# Nanobody mutations against a bacterial DUF4911 domain-containing protein

Target, a DUF4911 domain-containing protein: MQVLPEECSVRNYLIDPYQIHYLRFIIEAYPGMAVVSTVDSTLGLVSIAVAPGCESDILQILEAERETLKLSEVDLNS

Starting nanobody, numbered sequentially along its chain: DVQLQESGGGLVQAGGSLRLSCAASGSSISRYIVGWWRQAPGKEREFVARIKSGIPAFLADSVKGRFTISIDSAENTLALQMNRLKPEDTAVYYCFAVRSNYYWGQGTQVTVSS

Nothing here was measured; every structure and every effect on binding is a computed prediction.

## CDR2 and CDR3 around target L14 and L43

The first candidate, carrying binder mutations R50W and K52W, was predicted to bind far less strongly than the starting design. In CDR2, R50 had rested against target L14 and L43 and hydrogen-bonded to the backbone of target I15 and L43, while K52 only grazed target L14 and V74. Tryptophan cannot reproduce arginine's spread of hydrogen-bond donors, which may have mattered, but the variant could not be placed reliably. The starting design remained the template, the best design so far on which each candidate was built.

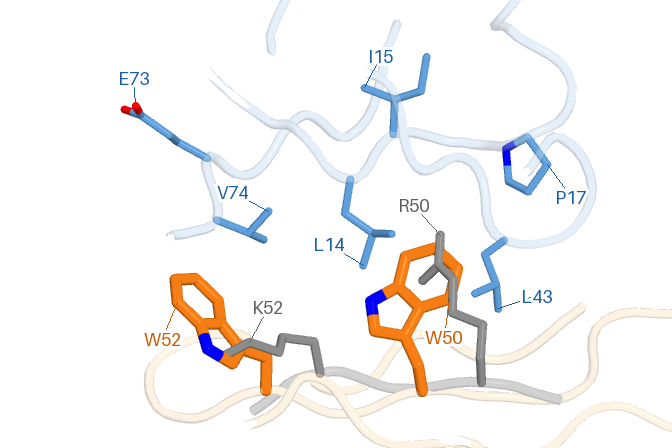
R50W and K52W near target L14, I15, L43 and V74, with old side chains gray, new ones orange and target residues blue. Dashes in these pictures mark polar contacts in a single prediction; only those that persist from model to model count as bonds in the text.

Put simply, R50I with S100I made the modelled binder stick far less tightly. Isoleucine suits leucine neighbours, but its side chain cannot donate the hydrogen bonds that R50 made. S100, in CDR3, had only brushed target L76. No dependable pose emerged, and both mutations were dropped.

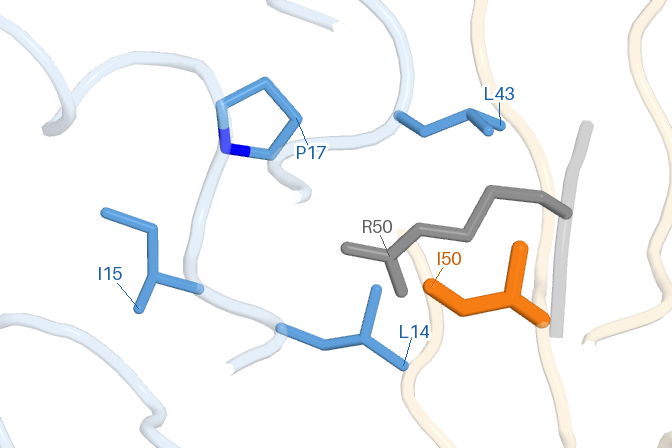
R50I beside target L14, I15, P17 and L43.

In the I55P and F96Y variant, the computed interaction was weakened. I55 in CDR2 had lain against target L14 and S72, whereas proline made no lasting contact. Y96 in CDR3 still met target L43. The binder shifted: framework R45 reached target T42, W37 moved from T42 to L43, F47 left T42, and I33 in CDR1 left target L45. Either mutation could have caused this, and neither was kept.

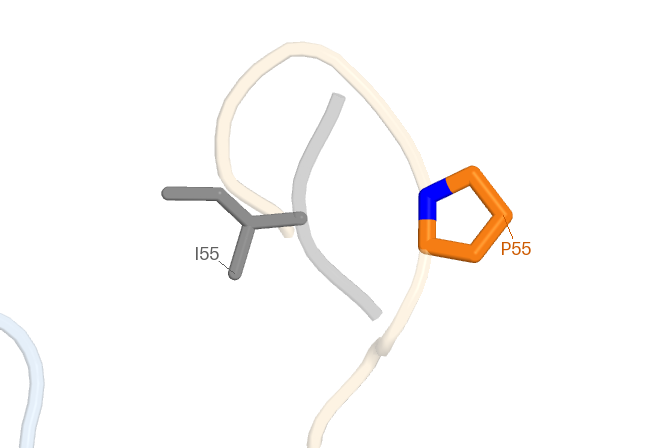
I55P, with the old binder laid onto the new pose and no target residue near enough to draw.

Relative to the template, V98Y was predicted to bind better. V98 in CDR3 had scarcely reached target L43, but tyrosine lay against both L43 and L45. Binder I33 also gained target L76, while F47 lost target L43. The larger ring probably covered hydrophobic surface that valine was too short to reach. Y98 entered the template.

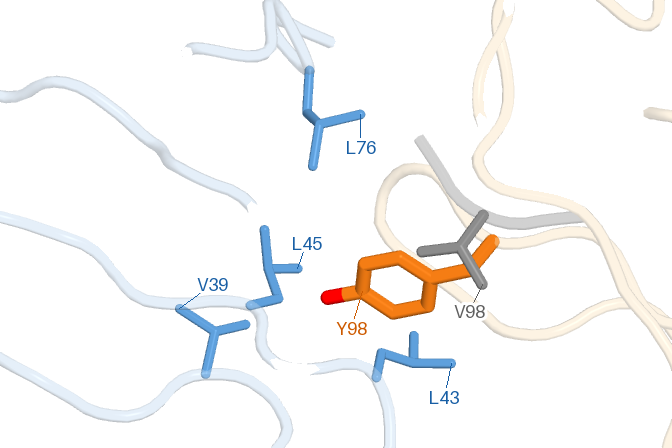
V98Y among target V39, L43, L45 and L76.

## The target's S72 strand, C-terminal tail and leucine patch

One would expect the I55W and F58P variant to bind far more weakly than the template. I55 had sat against target L14, S72 and V74, and F58 against target P17. The candidate had no trustworthy placement, so crowding by tryptophan and distortion of CDR2 by proline were only possible explanations. It was set aside.

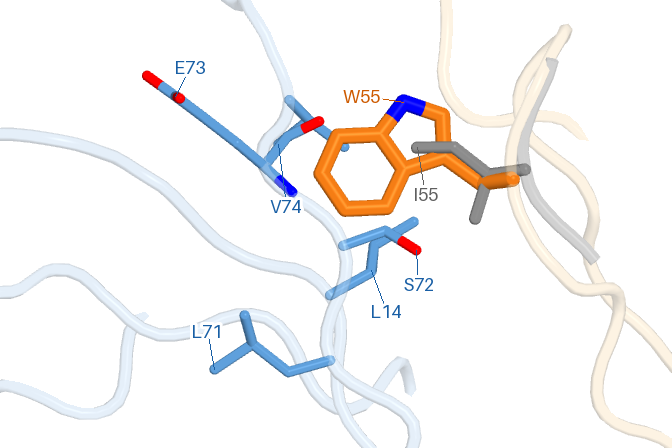
I55W near target L14, S72 and V74, with the variant laid onto the earlier design's pose.

When edited by R50W and Y102R, the binder was predicted to bind far less strongly. The pair removed both the arginine that bonded to the target backbone and the CDR3 tyrosine that hydrogen-bonded to target D40. R102 might in principle have paired with that aspartate, but no reliable complex was obtained. The template stood.

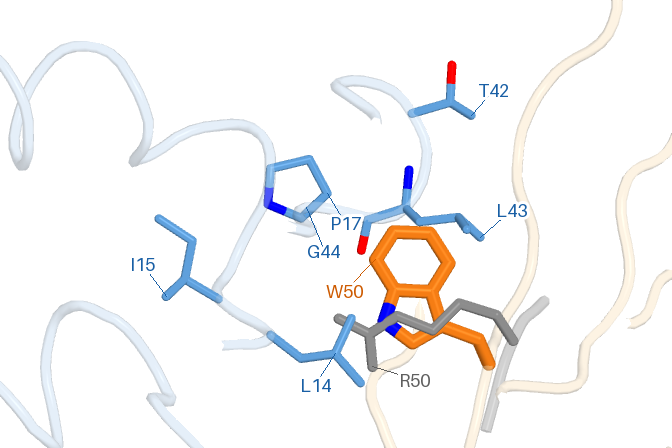
R50W near target L14, I15, T42 and L43.

I55E alone made the modelled binder stick far less tightly. Glutamate touched target S72 and hydrogen-bonded to it, but lost isoleucine's contacts with target L14 and V74. A likely cost was placing a charge beside those hydrophobic residues, where one hydrogen bond would poorly repay the loss of surrounding water. The mutation was discarded.

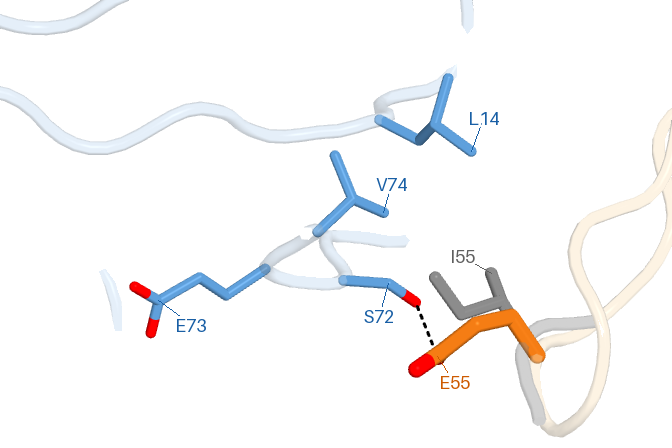
I55E beside target L14, S72, E73 and V74.

In the I55T and R99K variant, the predicted interaction was strengthened. T55 kept only target S72, while binder K52 settled against target V74. In CDR3, R99 had contacted target L76 and S78 and bonded to the N77 backbone; lysine kept L76 and bonded to the S78 backbone instead. Threonine gave up the same hydrophobic contacts as glutamate, which suggested that glutamate's charge or length had been the greater problem. Neither mutation could be credited separately, and both joined the template.

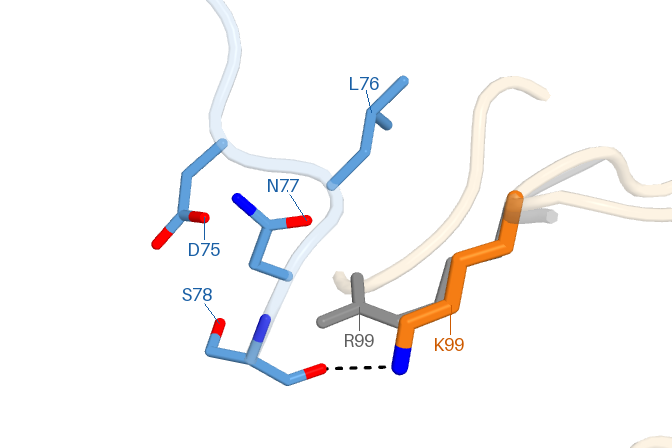
R99K alongside target D75, L76, N77 and S78.

Against this new template, R50I with Y102K was predicted to bind far worse. The side chains that hydrogen-bonded to target I15, L43 and D40 were again gone, and a positive charge at position 102 evidently did not compensate. The variant's position on the target was uncertain, and it was not kept.

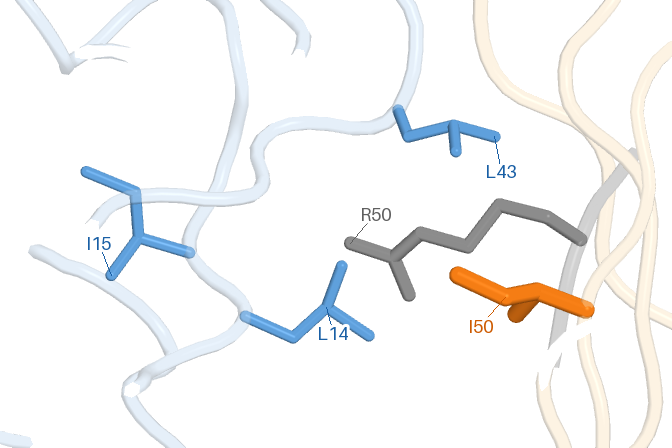
R50I next to target L14, I15 and L43.

The R50Q and K52L variant was expected to bind far more weakly than the template. Glutamine can donate hydrogen bonds, but it is neutral and shorter than arginine, so it may not have reached the same target backbone. Leucine replaced the lysine that had leaned on target V74. No credible pose was available to separate these effects, and the template was unchanged.

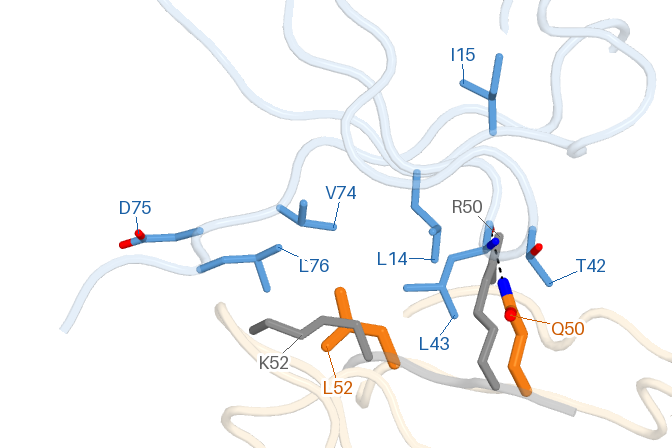
R50Q and K52L near target L14, I15, L43 and V74.

With I33V and K99G, the binder was predicted to bind less strongly. I33 had spanned target L14, L45 and L76, but the shorter valine reached only L14. Glycine merely skimmed target L76 and N77 and lost the hydrogen bond to S78. Binder K52 gained target L14, apparently too little to offset the thinner coverage around L76. Both mutations were dropped.

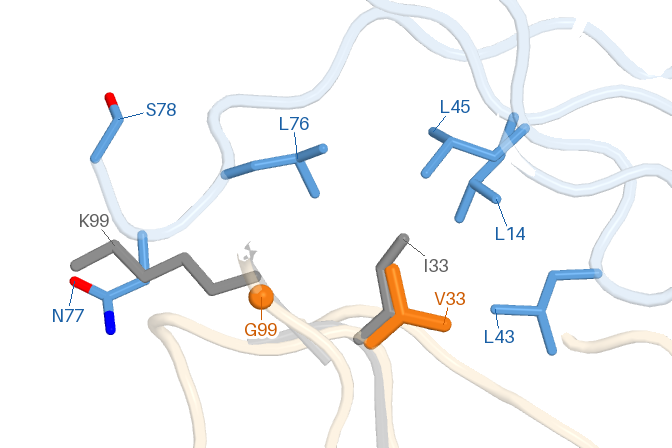
I33V and K99G with target L14, L45, L76 and S78.

## The binder loops around target D40, L43 and S72

Put simply, F96S with N101S made the modelled binder stick more tightly. F96 had touched target L43, whereas serine had no persistent contact, and position 101 had none before or after. The contacts did not explain the gain. Both CDR3 serines were carried into the template.

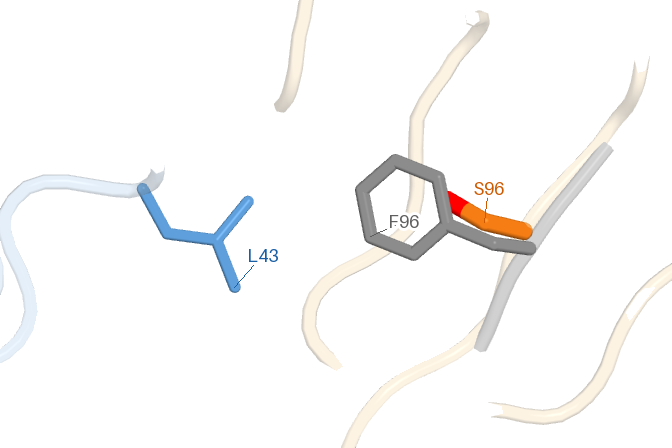
F96S beside target L43.

In the R50H and Y98F variant, the computed interaction was greatly weakened. Histidine still lay against target L14 and L43 and bonded to the L43 backbone, but the bond to target I15 was lost. F98 kept target L43 and L45 and added V39. With the packing largely intact, the missing bond or arginine's charge seemed the likelier cause, although loss of the tyrosine hydroxyl could not be excluded. The candidate was set aside.

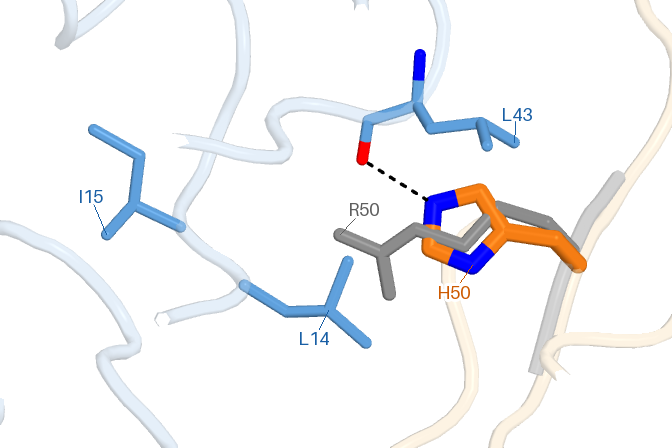
R50H with target L14, I15 and L43.

Relative to the template, T55W with Y98L was predicted to bind far worse. A bulky ring replaced the small threonine at target S72, and leucine replaced the ring covering target L43 and L45. Too much bulk at one site and too little reach at the other were plausible, but no reliable pose showed either. Neither mutation was retained.

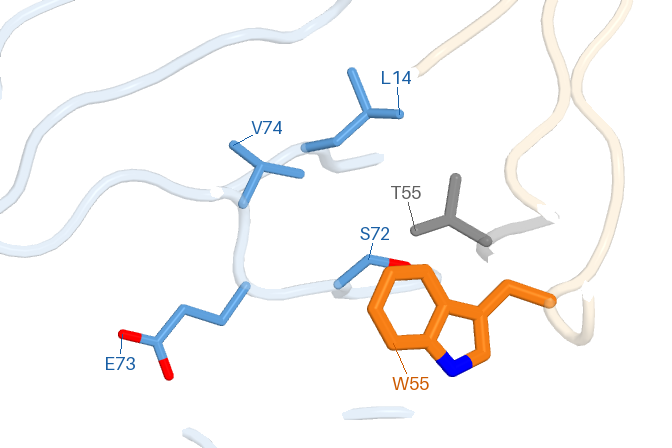
T55W near target L14, S72, E73 and V74.

One would expect the R50P and Y98V variant to bind far more weakly than the template. Proline offered none of arginine's donors for the target backbone and may have strained the binder's strand. Valine undid the earlier gain over target L43 and L45. The complex could not be modelled with confidence, and the template stayed.

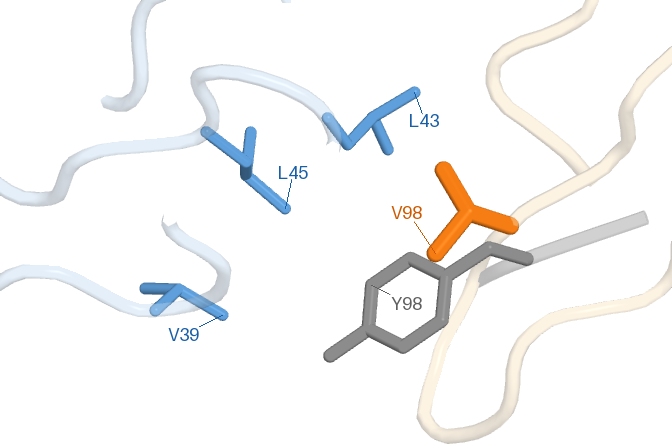
Y98V beside target V39, L43 and L45.

Once edited by P56I and Y102F, the binder was predicted to bind far less strongly. Position 56 in CDR2 only grazed target S72 in either form. F102 lay against target D40 and L43 but lacked the hydroxyl to hydrogen-bond to D40, and binder K99 lost its packing against target L76. The missing bond was a plausible cause, though replacing proline may also have loosened CDR2. The pair was discarded.

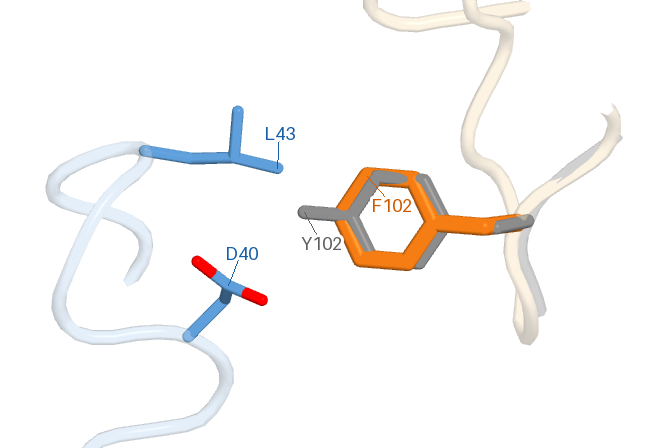
Y102F next to target D40 and L43.

## The whole interface

The best design carried I55T, F96S, V98Y, R99K and N101S. It was predicted to bind far better than the starting nanobody, with a confidently modelled interface.

Its sequence: DVQLQESGGGLVQAGGSLRLSCAASGSSISRYIVGWWRQAPGKEREFVARIKSGTPAFLADSVKGRFTISIDSAENTLALQMNRLKPEDTAVYYCSAYKSSYYWGQGTQVTVSS

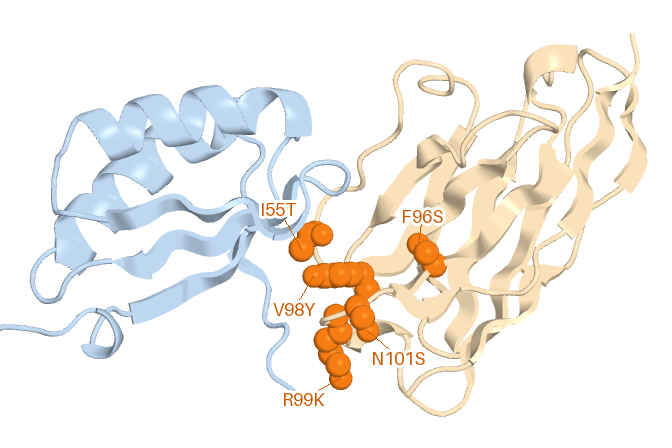
The whole final complex, with the target pale blue, the binder pale orange and side chains changed from the start as orange spheres.

The predictions favored a binder that covered target L14, L43, L45 and L76 and made hydrogen bonds around that hydrophobic patch. Arginine suited binder position 50, where it combined packing with bonds to the target I15 and L43 backbone. Every candidate that replaced it fared far worse, although each also carried a second mutation. Isoleucine at 33 and tyrosine at 98 supplied the reach across the leucines, and V98Y was the only gain traced to a single mutation.

Around the patch, the predictions favored tyrosine at 102 for target D40, and lysine at 99 for the target's tail together with a small, neutral threonine at 55 for target S72. Binder W37 and F47 covered target T42, K52 met target V74, and F58 met target P17, while position 96 needed no aromatic ring. The clearest thing to avoid was glutamate at 55. On the less direct evidence of paired mutations, the predictions also disfavored tryptophan or proline at 55, shorter side chains at 33 and 99, and replacing the tyrosine at 102.